The binder covers a patch of the HIT domain-containing protein from Spongiibacter that is made mostly of loops. The patch includes a helix near the target's N terminus, the loop that follows it, and several segments from further along the chain. The binder is a nanobody (VHH) of 117 residues. All structures and binding outcomes described here are computed predictions, not measurements.

Target sequence: MSDCIFCQIVAGQLPCHEVYRDDQLLCFMDIAPASNGHCLIIPHEHHDDIFTMSDTLLAAVNQFAGRLAPILKAHCQADGIGVHQLNGAAAGQTVFHYHMHLIPAYPGQSIQIHGRAQGDPQQLADNATALREALATGN

Starting binder sequence: QLQLVESGGGLVQAGGSLRLSCTASGSSYAMGWFRQGPGKEREFVASIMVSDGLTYYVDSVKGRFTISRDNAKNTLYLQMNSLKSEDTAVYYCAAVAYEDNGPRLHWGKGTRVTVSS

Predicted starting complex, target first:
């Protein structure tokens, strides 16, 4: 049993503000958002990084990102969505369970992947509820 | 570094009760209890989200164990009722805290619970 936080979240052993779950993927709010609405997409399977992900699983992650991005953009009234991933410590990866960031972007605001403060818990919960609702209705 | 100190373990007869406590030295996002029985892998017992108090339990303890938290004291509790021999384990407190390198899972040293038949 590893100390991987994302595996514990996937297993339902640690809580998260869940946006979406299917048999391959989990999406949840980052607890230290780079901007309001910052969320993470992870596979249920543990892979440290992109280098052991299957083509099928990578495709599933990217297809879901394509579904979520317009919903997230509308919810946050964003001008764009930054899609980021870091693979390996040299690239700046700090949690070694493959994950893709979706980060709402606005003119003149830089995106900071590291060193972020913990977000407001109520806002995290409200965002997760709104996004989950929008995904369920296809909006 | 976040420090977690468990207490409340001991020897109890089947059908009895114990209350475990875990005091944290600082803030956390989520806290939980895990246990490791003799010759077994560490397994999830219960967890709680600090922000809204939502709780999660492994099926084998539902209805018997209750996780709770005193936010003012940074203290996590596990009330264990109707104890069974299968509940014999070292119980570990766990907490998730956000650090410079992202979220980190912290573990206590554990407290032993022995349920005799």

Residues are numbered sequentially along each chain, not by an antibody scheme. Every replacement is in the binder, and each variant is compared with the parent sequence, the best design up to that point.

## Variant 1: S47A

S47A removes the hydroxyl from a serine at the start of CDR2 that hydrogen-bonds to the backbone of target Q13. The variant ranks far worse and is dropped. It has no reliable docked structure, but so small a change suggests that the hydrogen bond matters.

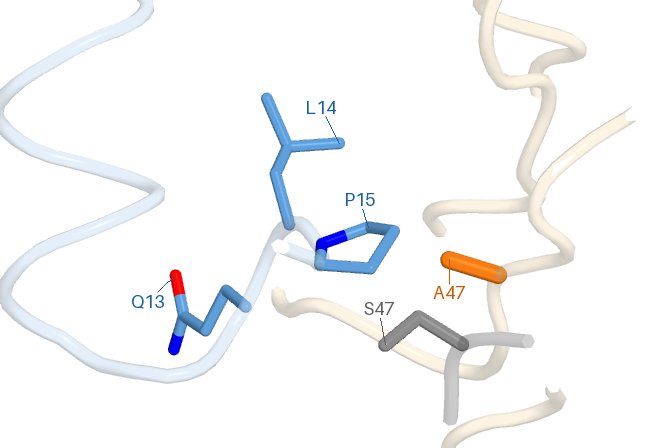
S47A beside target Q13, L14 and P15, with the old side chain in gray, the new one in orange and target residues in blue. The close-ups each come from a single predicted structure, whose polar contacts are dashed; the text follows the consensus of the predictions, so the two can differ.

## Variant 2: S28A

S28A changes a CDR1 serine that makes no consistent contact with the target. The replacement is predicted to be tolerated, ranking about level, and the parent sequence stays. Alanine also finds no lasting partner, which probably explains the tie, although binder L105 gains a contact with target D3.

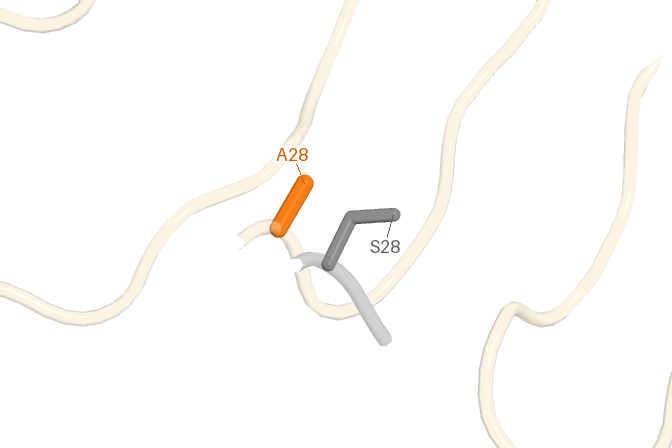
S28A, with no target residue near enough to be drawn.

## Variant 3: M49V and V96K

M49V shortens a CDR2 side chain lying against target P15, C16 and H17, while V96K puts a charge where CDR3 meets target L14. Together they are predicted to diminish binding sharply, and neither is kept. The binder cannot be placed with confidence. Valine's shorter reach or a lysine beside a hydrophobic residue could be responsible.

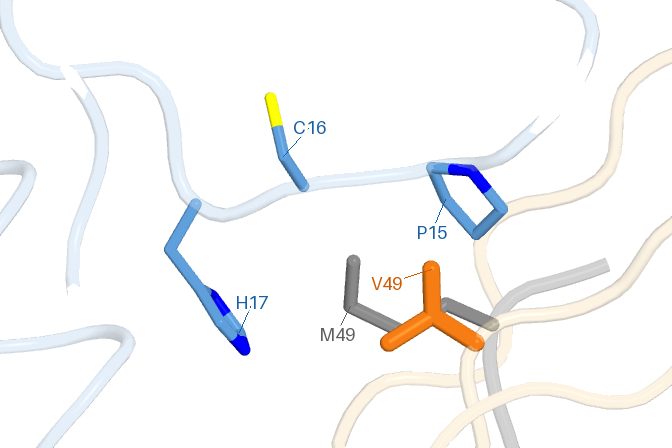
M49V with target P15, C16 and H17.

## Variant 4: S28A and M49R

S28A returns at its noncontacting position, now with M49R, which replaces the methionine resting on target P15, C16 and H17. This variant ranks better and becomes the parent sequence, carrying both replacements.

R49 stays against P15 and hydrogen-bonds to the C16 backbone. Elsewhere, binder Y29 reaches target P15, and binder D100 forms a backbone-to-backbone hydrogen bond with target G115. Since S28A alone changes little, arginine is the likely cause: its aliphatic stem can cover the proline while its tip bonds to exposed loop backbone.

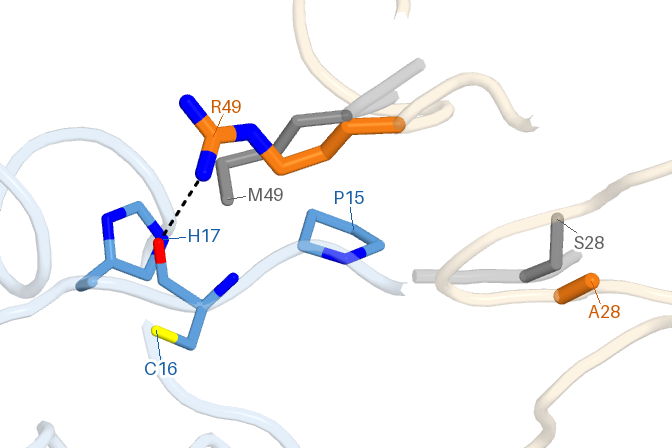
M49R and S28A with target P15, C16 and H17.

## Variant 5: S47L and Y98M

S47L replaces the serine bonded to the target's Q13 backbone, and Y98M replaces a CDR3 ring that leans on target I31 and A32. The pair comes out far behind in the prediction and is discarded. No dependable complex emerges. Leucine cannot make serine's side-chain hydrogen bond, which may be explanation enough, so the effect of Y98M remains unknown.

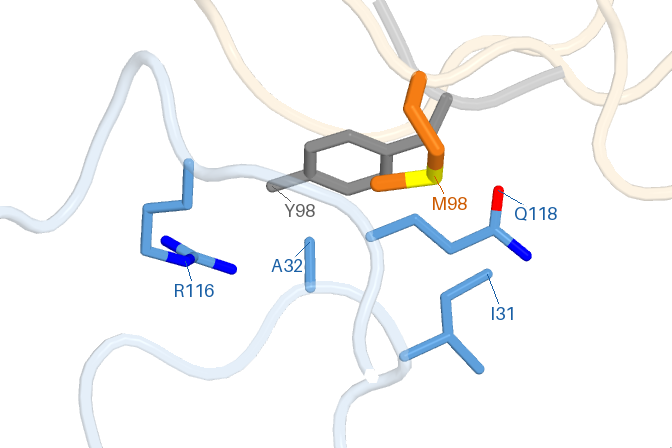
Y98M with target I31, A32, R116 and Q118.

## Variant 6: L105H

L105H puts a polar ring in place of a CDR3 leucine that touches target D3 and I5. By the score, the variant is inferior, so leucine stays. Histidine keeps both contacts and adds hydrogen bonds to the D3 backbone and to target Q8, so the contacts alone do not explain the loss. Possibly the new bonds fail to repay the cost of stripping water from histidine beside I5.

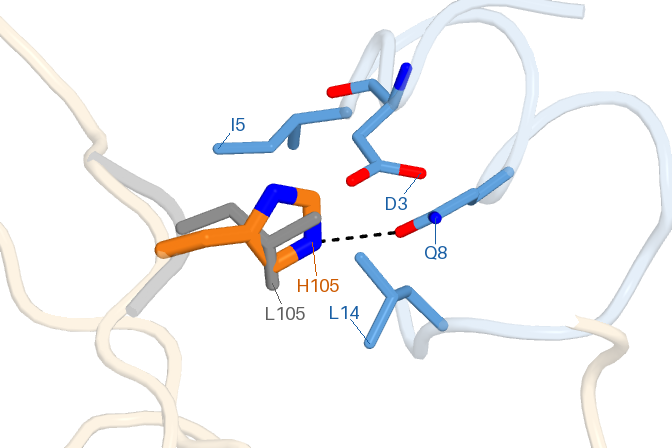
L105H with target D3, I5, Q8 and L14.

## Variant 7: R49I and S51N

R49I removes the arginine that covers target P15 and bonds to the C16 backbone. S51N enlarges a CDR2 serine touching target P121, a helix residue. The combination is predicted to be severely damaging and is not retained. Its binding geometry is uncertain. Isoleucine cannot supply arginine's hydrogen bond, and asparagine might crowd P121, but the effects cannot be separated.

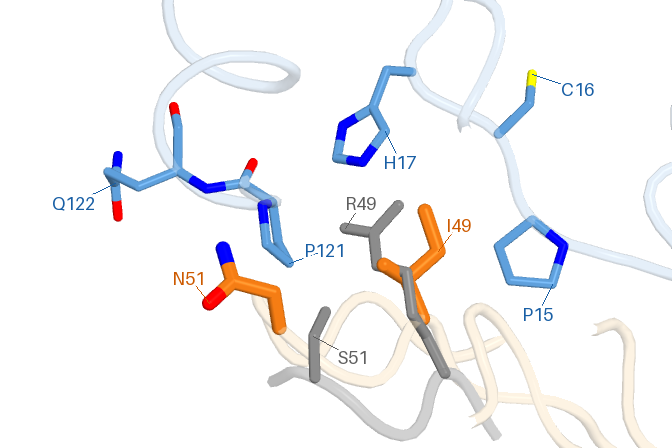
R49I and S51N with target P15, C16, H17, P121 and Q122.

## Variant 8: R49Y and Y56I

R49Y and Y56I change two residues that contact target P15: the arginine that also bonds to the C16 backbone, and a tyrosine just past CDR2. The variant ranks worse, leaving the parent sequence unchanged.

Y49 lies against target P15, H17 and I31 and hydrogen-bonds to H17, while I56 still touches P15. Binder W107 gains a hydrogen bond to target D3. However, the C16 bond and binder Y29's contact with P15 both disappear, and these losses may outweigh the gains.

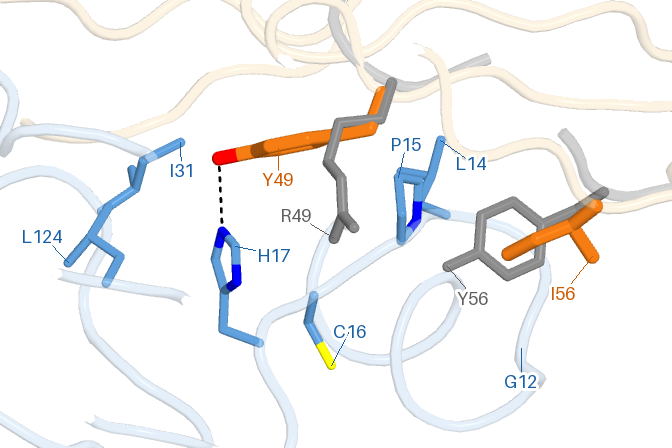
R49Y and Y56I with target G12, L14, P15, C16, H17, I31 and L124.

## Variant 9: R49Y and S51P

R49Y again replaces the arginine at target P15 and C16, this time with S51P at the serine beside target P121. The variant is far inferior by the score and is set aside. It yields no trustworthy binding mode. Because Y49 still docks in variant 8, suspicion falls on proline, which could distort CDR2, though it is not tested alone.

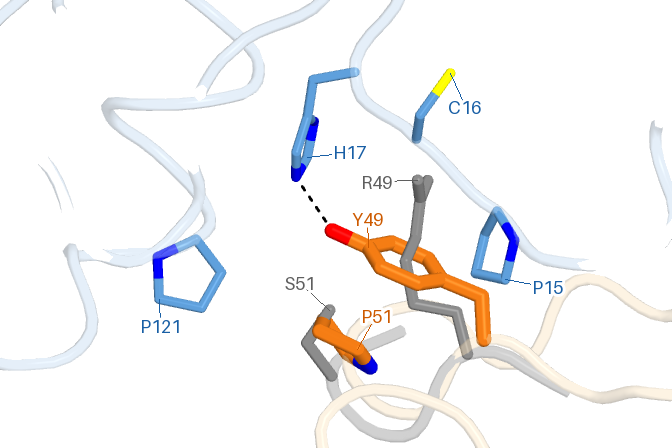
R49Y and S51P with target P15, C16, H17 and P121.

## Variant 10: Y98D and G102Q

In CDR3, Y98D replaces the ring against target I31 and A32, and G102Q replaces a glycine that only grazes target T94. Binding is predicted to diminish greatly, so neither is carried forward. The complex is too uncertain to interpret. A charge beside nonpolar residues could be costly, as could losing glycine's flexibility.

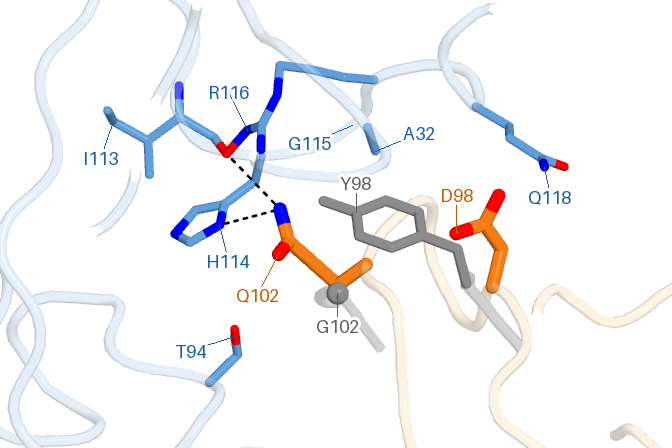
G102Q and Y98D with target A32, T94, I113, H114, G115, R116 and Q118.

## Variant 11: S47M

S47M puts a long, nonpolar side chain in place of the serine that bonds to the target's Q13 backbone. It ranks far worse, and serine stays. Again no credible docking results. Small and large replacements both fare badly here, which points to the missing hydroxyl more than to size.

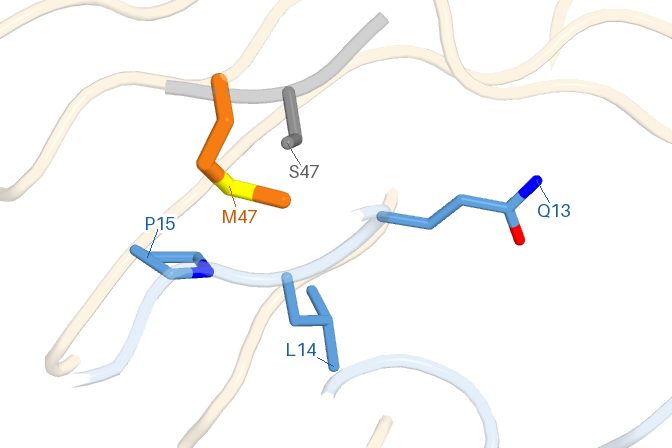
S47M with target Q13, L14 and P15.

## Variant 12: R49W

R49W substitutes a broad aromatic ring for the arginine that contacts target P15 and the C16 backbone. The variant comes out behind in the prediction and is not adopted. Tryptophan covers target P15, C16 and H17, as the original methionine does, but makes no bond to C16, and binder Y29 loses P15. Covering this loop appears less useful than also bonding to its backbone.

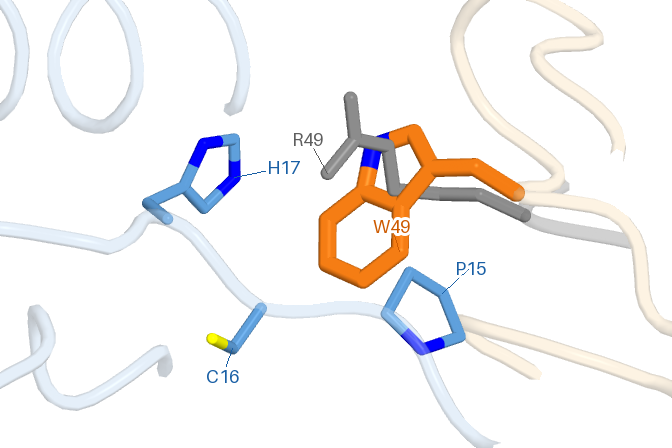
R49W with target P15, C16 and H17.

## Variant 13: Y29I and A30W

In CDR1, Y29I removes a ring touching target P15 and I31, while A30W greatly enlarges a residue already against P15. The pair is predicted to be highly damaging and is dropped. No well-defined interface remains to inspect. Tryptophan may not fit, or isoleucine may not span the surface that tyrosine covers.

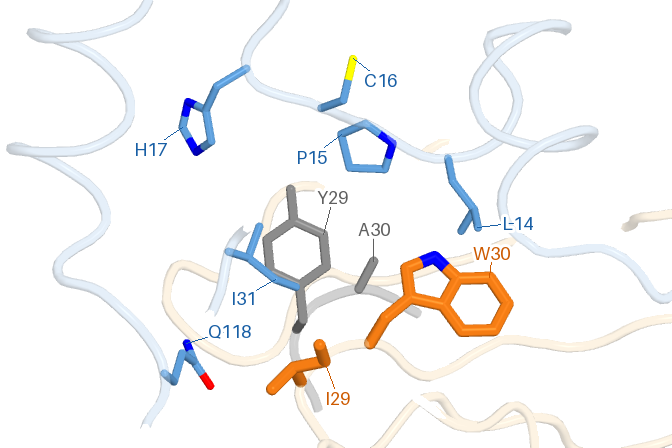
Y29I and A30W with target L14, P15, C16, H17, I31 and Q118.

## Variant 14: Y98N and P103I

Y98N changes the tyrosine on target I31 and A32, and P103I changes a CDR3 proline that touches target I5 and V95. The variant comes out ahead in the prediction, and both replacements enter the parent sequence.

N98 keeps the A32 contact and hydrogen-bonds to the backbone of target R116, while I103 takes over I31. Binder N101 no longer rests against target T94. The pair may divide the work, one supplying a polar bond and the other nonpolar cover, but neither can be credited alone.

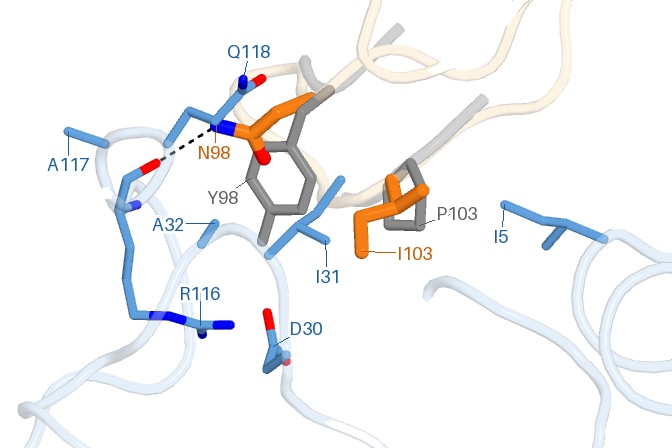
Y98N and P103I with target I5, D30, I31, A32, R116, A117 and Q118.

## Variant 15: Y56R

Y56R exchanges the tyrosine against target P15 for a flexible, positively charged residue. The replacement is predicted to boost binding and is kept. R56 only brushes target G12 and Q13, while the backbone of binder R42 gains a hydrogen bond to target S2. The local contacts do not explain the gain, which might reflect a small shift in how the binder sits.

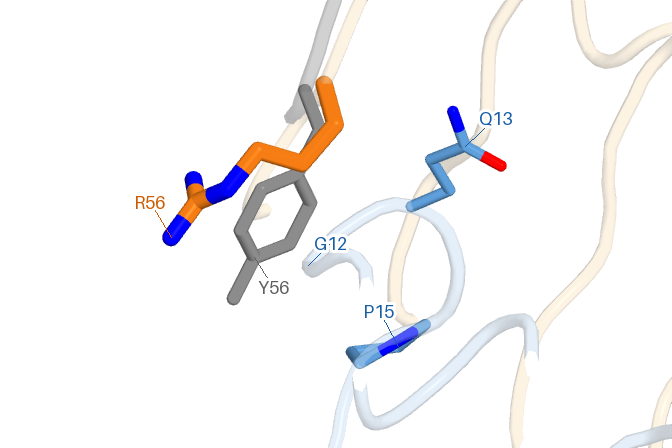
Y56R with target G12, Q13 and P15.

## The best design

Variant 15 is the best overall, carrying S28A, M49R, Y56R, Y98N and P103I. It ranks far better than the starting design, and its interface is predicted with moderate confidence.

Final binder sequence: QLQLVESGGGLVQAGGSLRLSCTASGSAYAMGWFRQGPGKEREFVASIRVSDGLTRYVDSVKGRFTISRDNAKNTLYLQMNSLKSEDTAVYYCAAVANEDNGIRLHWGKGTRVTVSS

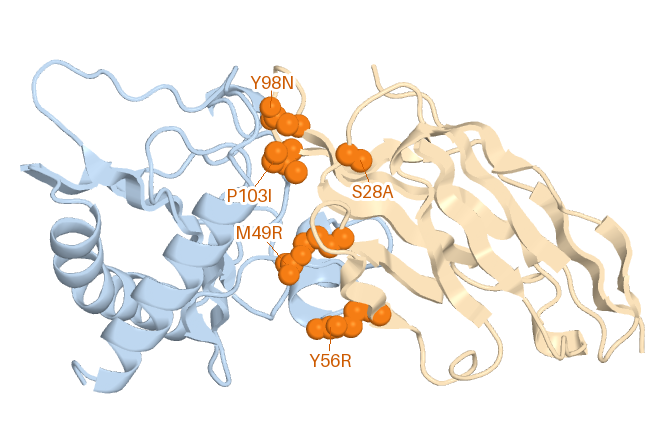
The whole final complex, with the target in pale blue, the binder in pale orange and side chains that differ from the start as orange spheres.

## What the predictions favor

The predictions favor a binder that hydrogen-bonds to the target's loop backbone while covering the nonpolar residues nearby. The clearest preferences are serine at binder position 47, bonding to target Q13, and arginine at 49, covering target P15 and bonding to C16. Asparagine at 98 and isoleucine at 103 are favored as a pair, meeting the target's R116 backbone and I31. Arginine is preferred to tyrosine at 56 for unclear reasons, and leucine to histidine at 105, beside target I5. Position 28 accepts serine or alanine. Binder F34, R42 and F44 contact target Q8, D3 and Q13 respectively, but are untested.

The predictions argue against nonpolar residues at binder position 47 and aromatic ones at 49. With less certainty, because these replacements come in pairs, they also disfavor valine or isoleucine at 49, lysine at 96, aspartate at 98, and disturbing Y29, A30, S51 or G102.